We began with a minibinder of 94 residues, modelled with its fourth and fifth helices lying against the N-acyltransferase YncA.

The target: MDVRVATPDDAEAIAAIWNAEIRSGVSTFTTVEKTPQDVVRAIKGAEVFLVAAQGAAVLGFGTYGAFRGGPGYSATVEHTVYLTKGARGCGLGRRLMARLETVARVQGHHVMVAAVGSENAAGVAFHKALGFQQVGRLAQVGRKFDRWMDLILLQKML

The starting design: GAKEILERFKEALEAGENPEEAAELMAEGLKTALEVEKNEEVGKEFVRALLDAKNRKFRKAVFRKAAALLLKNEEPDVADFLYDVLEEELKKRQ

Predicted starting complex, target first:
Amino acid sequence: MDVRVATPDDAEAIAAIWNAEIRSGVSTFTTVEKTPQDVVRAIKGAEVFLVAAQGAAVLGFGTYGAFRGGPGYSATVEHTVYLTKGARGCGLGRRLMARLETVARVQGHHVMVAAVGSENAAGVAFHKALGFQQVGRLAQVGRKFDRWMDLILLQKML
Amino acid sequence: GAKEILERFKEALEAGENPEEAAELMAEGLKTALEVEKNEEVGKEFVRALLDAKNRKFRKAVFRKAAALLLKNEEPDVADFLYDVLEEELKKRQ
């Protein structure tokens, strides 16, 4: 198992993982699924886009982008990391995050933000174990599964 | 070869004037070292030279532009090498 740079050939596998979370997960509030074409554009547009793979099998991915638009926020990034269910608990999430943090630090970013749905307790714990500090809880800012959901904000200084 | 490109890269880093030129030398040098000469140790020298550069703003610009060139030119294995060596070297320097 290895963490490596994503290529366009990974796009279908990445879209599958992303869309599983979009459809049925509590890690994201969006309901708009990604096409492989959307993923190719994301790969090409990102400062870094990584996969966790075992041979040809893509087990997860990670990337980061702007936290918020505007030049005053240009040194703050927000990441996305998703793993297939079978790949969780093997340290792959930690390895993806470690490389994202390294690249963000060398690129001169100052803060990394995680936005985690409150029902994703494992995701919150994962980020705290990596040194993120919870800095807020936004009540009922998300809607999914016909209910209101809170968003937990965590941050790590790079 | 890659060692000649490395010396030009070091000169560009010392000058601190043209991050685009330095980034092109780094990307070309890493590709030559890894893909043509199969010499990972020379590849690591590019990363060490970058991290040793005193001008932090110039260093960050060169890294950003070199990484972007490797991805634009479809060199994901060279980009992975760059990131692997960065992680290793930063750990040593703590």
């Amino acid at each position: 198992m290895d963490v490596r740079v994503a290529t366009p050939d990974d796009a279908e596998a990445i879209a599958a993982i992303w869309n599983a979370e979009i459809r049925s997960g509590v890690s994201t509030f969006t309901t708009v699924e990604k096409t492989p074409q959307d993923v190719v554009r994301a790969i090409k547009g990102a400062e870094v886009f990584l996969v966790a793979a075992q041979g040809a099998a893509v087990l997860g991915f990670g990337t980061y982008g702007a936290f918020r638009g505007g030049p005053g926020y240009s040194a703050t990034v927000e990441h996305t990391v998703y793993l297939t269910k079978g790949a969780r608990g093997c340290g792959l999430g930690r390895r993806l995050m470690a490389r994202l943090e390294t690249v963000a630090r060398v690129q001169g970013h100052h803060v990394m933000v995680a936005a985690v749905g409150s029902e994703n307790a494992a995701g919150v714990a994962f980020h705290k174990a990596l040194g993120f500090q919870q800095v807020g809880r936004l009540a009922q800012v998300g809607r999914k599964f016909d209910r209101w959901m809170d968003l937990i904000l965590l941050q790590k200084m790079l | 070869g890659a060692k000649e490109i490395l010396e030009r890269f070091k000169e560009a880093l010392e000058a601190g004037e043209n991050p685009e030129e330095a980034a092109e030398l780094m990307a070309e040098g890493l590709k030559t070292a890894l893909e043509v000469e199969k010499n990972e140790e020379v590849g690591k020298e590019f990363v060490r030279a970058l991290l040793d550069a005193k001008n932090r703003k110039f260093r960050k610009a060169v890294f950003r532009k070199a990484a972007a060139l490797l991805l634009k030119n479809e060199e994901p294995d060279v980009a992975d090498f760059l990131y692997d060596v960065l992680e290793e070297e930063l750990k040593k320097r703590q």

From binder helix 5, P76 rested on target T7, while D80 lay against target R4 and V5 and hydrogen-bonded to the V5 backbone. Binder Y83 sat among target V5, V48, R99 and V103. The binder's D80, D84 and E87 formed salt bridges with target R99, and its L90 met target V106. From helix 4, F63 leaned on target V106 and Q107. Every structure and binding effect here was predicted by computer, and none was measured.

Here was the call for F63Y+R64L: predicted binding was sharply down from the start, our running best. Binder F63 had covered target V106 and Q107, and R64 had grazed target E47 and Q107. With a hydroxyl added and a charge removed, the mutant could not be placed reliably, and either swap might have been responsible.

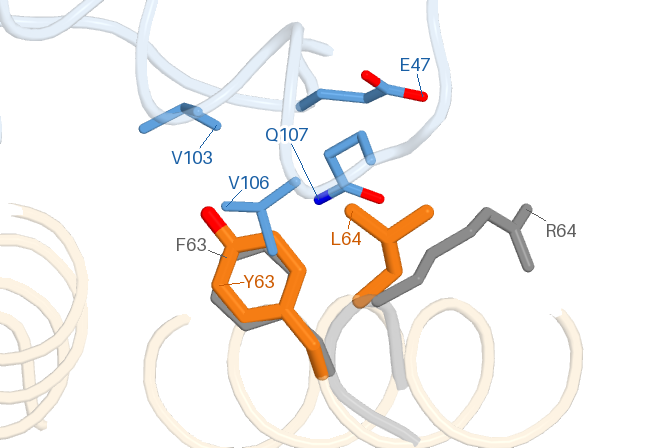
F63Y+R64L near target E47, V106 and Q107, with old side chains gray, new ones orange and target residues blue. Here and below, any dashes link polar atoms that lie close in one sampled model; the text counts only contacts that most of the models share.

The Y83K mutant was predicted to be a far weaker binder than the running best. The tyrosine had nestled against target V5, V48 and V103, and lysine left no dependable fit. Those greasy valines probably suited a ring much better than a flexible, charged chain.

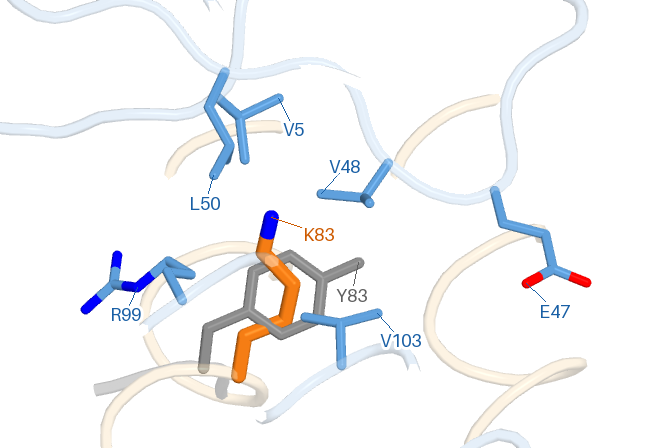
Y83K, overlaid on the earlier pose, with target V5, V48, R99 and V103.

As a result of D80L+Y83F, computed affinity decreased steeply. Leucine could not make the aspartate's bonds to the target's V5 backbone and R99, while phenylalanine kept the ring at binder position 83 but dropped its hydroxyl. No convincing complex emerged, and the two effects could not be separated.

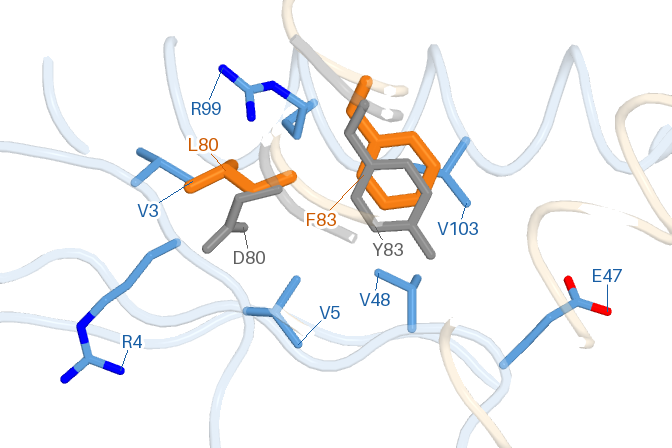
D80L+Y83F with target R4, V5, V48 and R99.

The binder was altered by E87K, and its predicted grip was thereby greatly loosened. The glutamate had touched target T102 and paired with R99; with lysine, the docking became uncertain. Setting a positive charge beside that arginine likely turned attraction into repulsion.

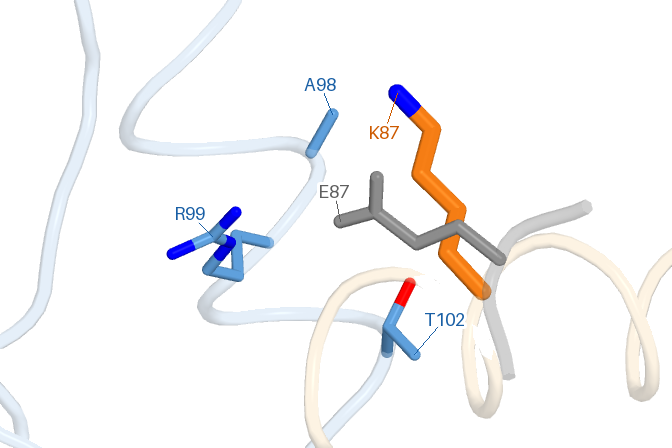
E87K beside target A98, R99 and T102.

For L90F, the call was that predicted binding stayed about flat. Near the end of binder helix 5, the larger ring kept target V106 and reached R105, and binder Y83 gained a hydrogen bond to the target's E47 backbone. The added contacts brought no clear benefit, so leucine stayed.

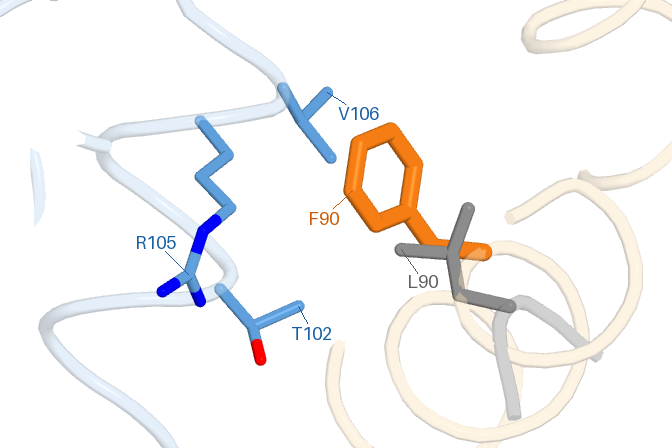
L90F beside target T102, R105 and V106.

The P76L+D80I mutant was modelled as a much weaker binder than the running best. The proline had rested on target T7, the aspartate had bonded to target V5 and R99, and their replacements gave no trustworthy arrangement. Losing those polar bonds was a plausible cause, though neither swap was isolated here.

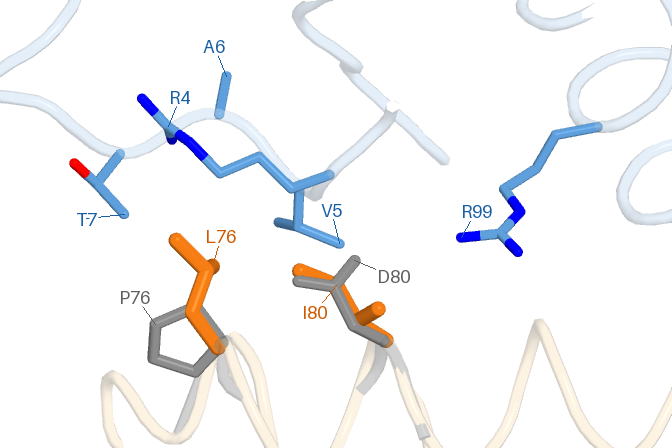
P76L+D80I, overlaid on the earlier pose, with target R4, V5, T7 and R99.

As a result of E87R, expected affinity fell a long way. The acid that had paired with target R99 was gone, and the binder found no settled position. Arginine fared as lysine had, which again suggested a clash of charges.

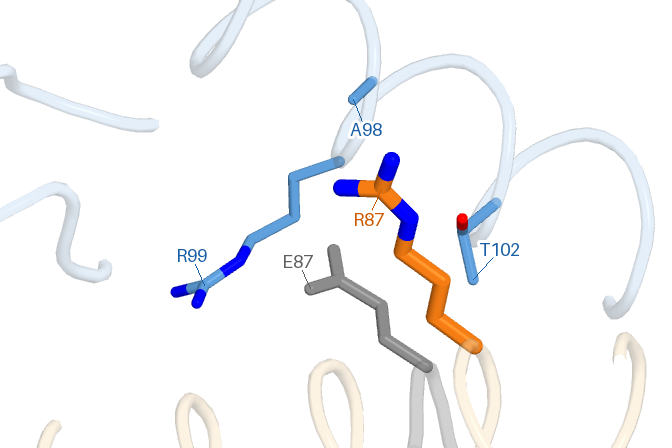
E87R beside target A98, R99 and T102.

The binder was altered by K60M+Y83G, which greatly slackened its modelled hold. K60, on binder helix 4, had only brushed target V106 and G108, whereas glycine removed the whole ring from among the target's valines and may have destabilized helix 5. The mutant had no reliable placement, with Y83G the likelier but unproven cause.

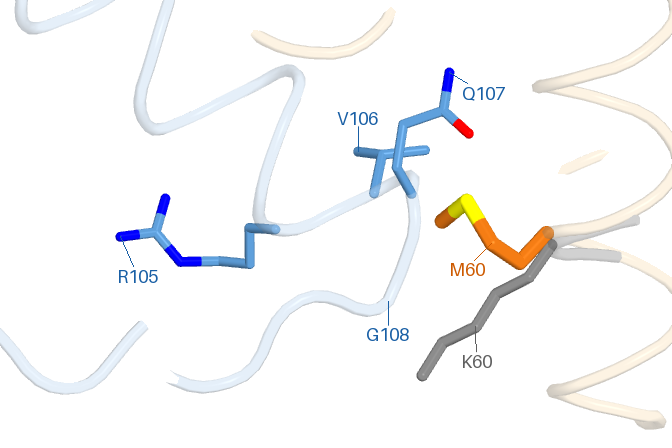
K60M, overlaid on the earlier pose, with target V106, Q107 and G108.

Here was the call for Y83D+E87L: computed binding was far down. An acid replaced the ring among the target's valines, and a hydrocarbon replaced the acid beside target R99. Both looked like chemical mismatches, and no credible complex formed.

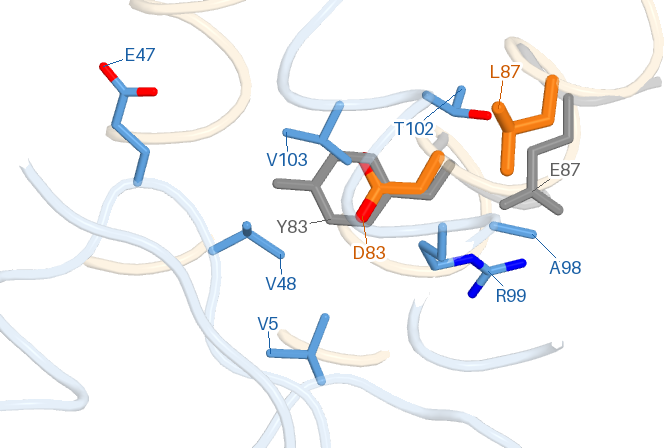
Y83D+E87L, overlaid on the earlier pose, with target V5, V48, R99 and T102.

The P76A mutant was essentially no different from the running best in predicted binding. Alanine only skimmed target T7, on the loop where proline had rested, so the proline's contact seemed to contribute little. The swap was not kept.

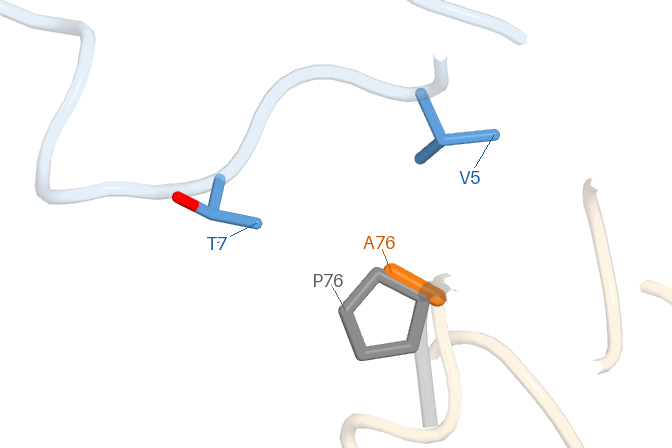
P76A beside target V5 and T7.

As a result of R64L alone, predicted affinity decreased sharply. The arginine had only grazed target E47 and Q107, yet without it the docking became doubtful. Attraction to E47 may have mattered, but such light contacts did not explain so large a loss. This swap could by itself have accounted for the F63Y+R64L result.

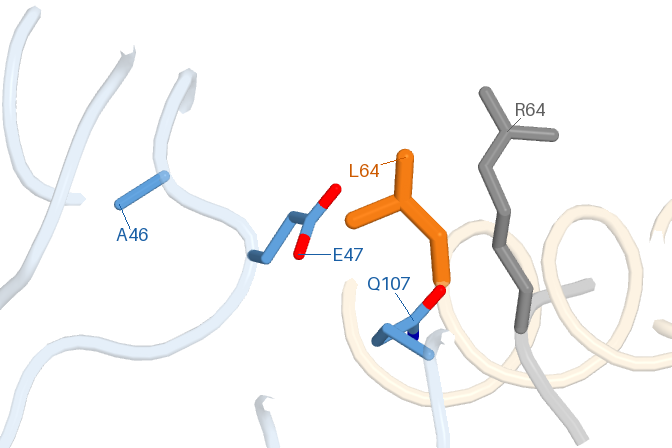
R64L beside target A46, E47 and Q107.

The binder was altered by D84W, and its computed grip became much looser. The aspartate's salt bridge to target R99 was removed, and no secure fit remained. The tryptophan may simply have been too bulky for that spot on helix 5.

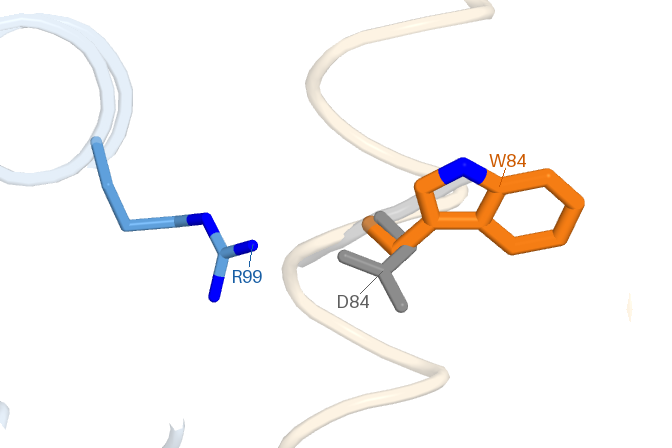
D84W beside target R99.

For P76Y+D84A, the call was that predicted binding went far up, making this the running best. Where proline had met only target T7, tyrosine spread across V5, T7 and P8. Alanine gave up the salt bridge and hardly reached target R99, so that bridge was dispensable here. Binder Y83 gained a hydrogen bond to the target's E47 backbone but lost contact with R99, and binder E87 came away from target T102. The broader aromatic contact was an appealing explanation, although neither swap was tried alone.

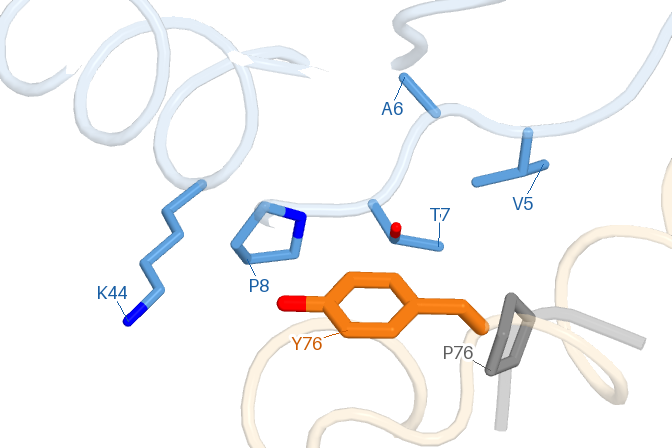
P76Y with target V5, T7 and P8.

The R64Y mutant of this new running best was expected to be a far weaker binder. The arginine had by now settled against target Q107. Tyrosine kept that contact and added target E47, while binder K60 lost its own contact with Q107. Since leucine had also done badly, the arginine's charge or flexible polar reach probably mattered.

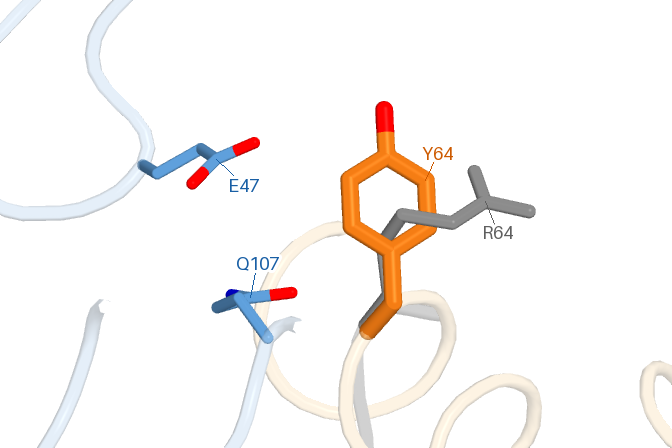
R64Y beside target E47 and Q107.

As a result of K60I, modelled affinity increased, and the swap was carried forward. Lysine had lain against target Q107 and G108. Isoleucine kept G108, and binder R64 gained a hydrogen bond to the target's Q107 backbone. The shorter, uncharged chain may have let the neighbouring arginine settle at the end of the target helix.

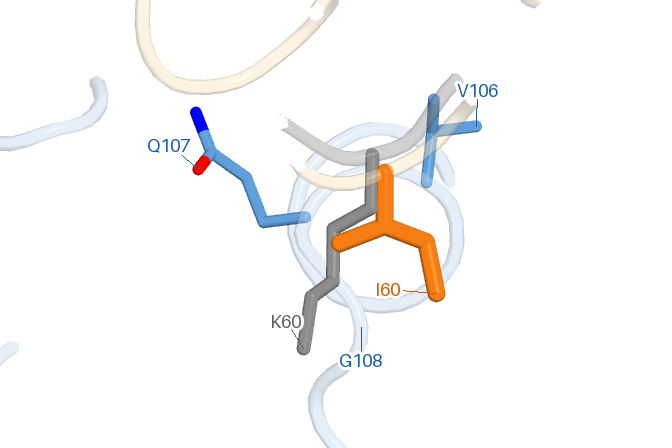
K60I beside target V106, Q107 and G108.

The binder was altered by Y83R, and its predicted hold was thereby severely weakened. The tyrosine had been touching target V5, V48, R99 and V103 and bonding to the E47 backbone. Arginine, like lysine, left the binder without a clear seat, presumably because this largely hydrophobic patch accommodated charge poorly.

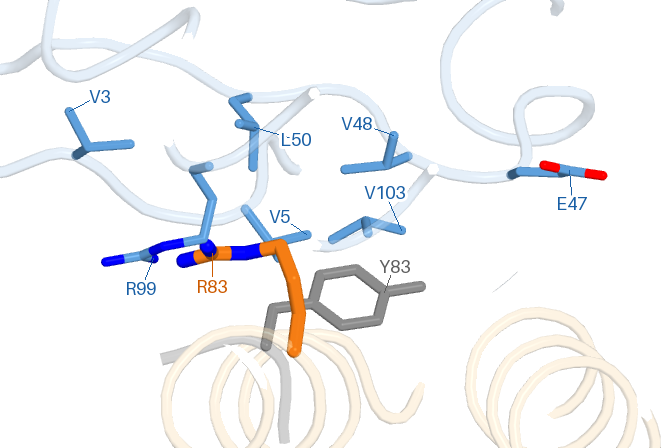
Y83R, overlaid on the earlier pose, with target V5, E47, V48, R99 and V103.

Here was the call for D80I: expected binding was steeply down. In the running best, the aspartate no longer bridged to target R99, but still lay against target R4 and V5 and bonded to the V5 backbone. Isoleucine's side chain could offer no such bond, which may be why the complex became uncertain.

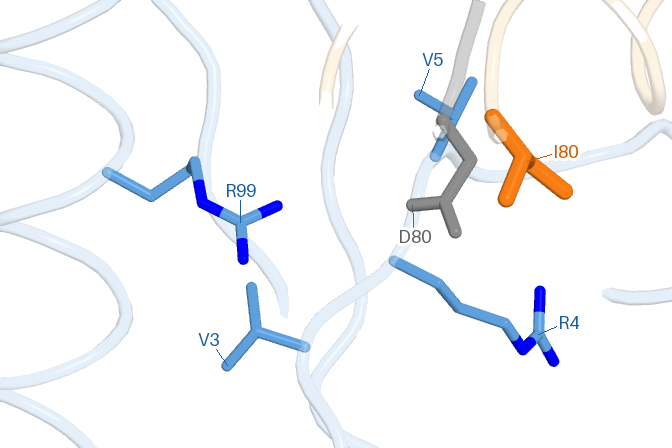
D80I with target V3, R4, V5 and R99.

The D80T mutant was predicted to be a stronger binder than the running best, and replaced it. Threonine gave up some packing against target V5 but kept the R4 contact and the backbone hydrogen bond. Binder E87 regained target T102, while Y83 lost its bond to target E47. Threonine branches like isoleucine but carries a hydroxyl, so the position seemed to need hydrogen bonding more than charge.

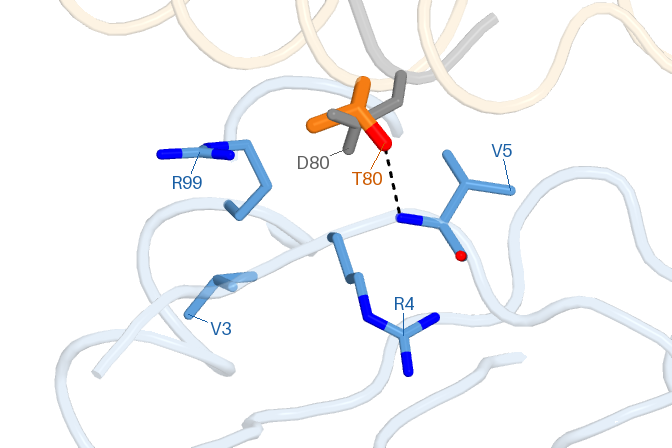
D80T with target V3, R4, V5 and R99.

The best design overall was thus K60I+P76Y+D80T+D84A, with a confidently modelled interface and far better predicted binding than the start.

Its sequence: GAKEILERFKEALEAGENPEEAAELMAEGLKTALEVEKNEEVGKEFVRALLDAKNRKFRIAVFRKAAALLLKNEEYDVATFLYAVLEEELKKRQ

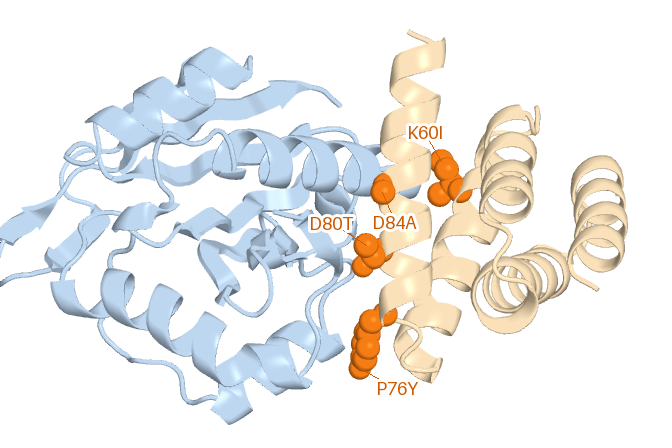
The final complex, with the target pale blue, the binder pale orange and side chains that differ from the start as orange spheres.

So what did this target want? Along binder helix 5, the predictions favored tyrosine at 83 among target V5, V48 and V103, a small hydrogen-bonding side chain at 80 facing the target's V5 backbone, and glutamate at 87 opposite target R99. They also favored tyrosine at 76, over target T7 and P8, together with alanine at 84. On helix 4, they preferred isoleucine at 60 and arginine at 64 around target Q107 and G108, with binder F63, never changed alone, covering target V103 and V106. The things to avoid, by these predictions, were charge at 83, positive charge at 87, a purely greasy chain at 80, tryptophan at 84, and giving up the arginine at 64, however light its contacts first appeared.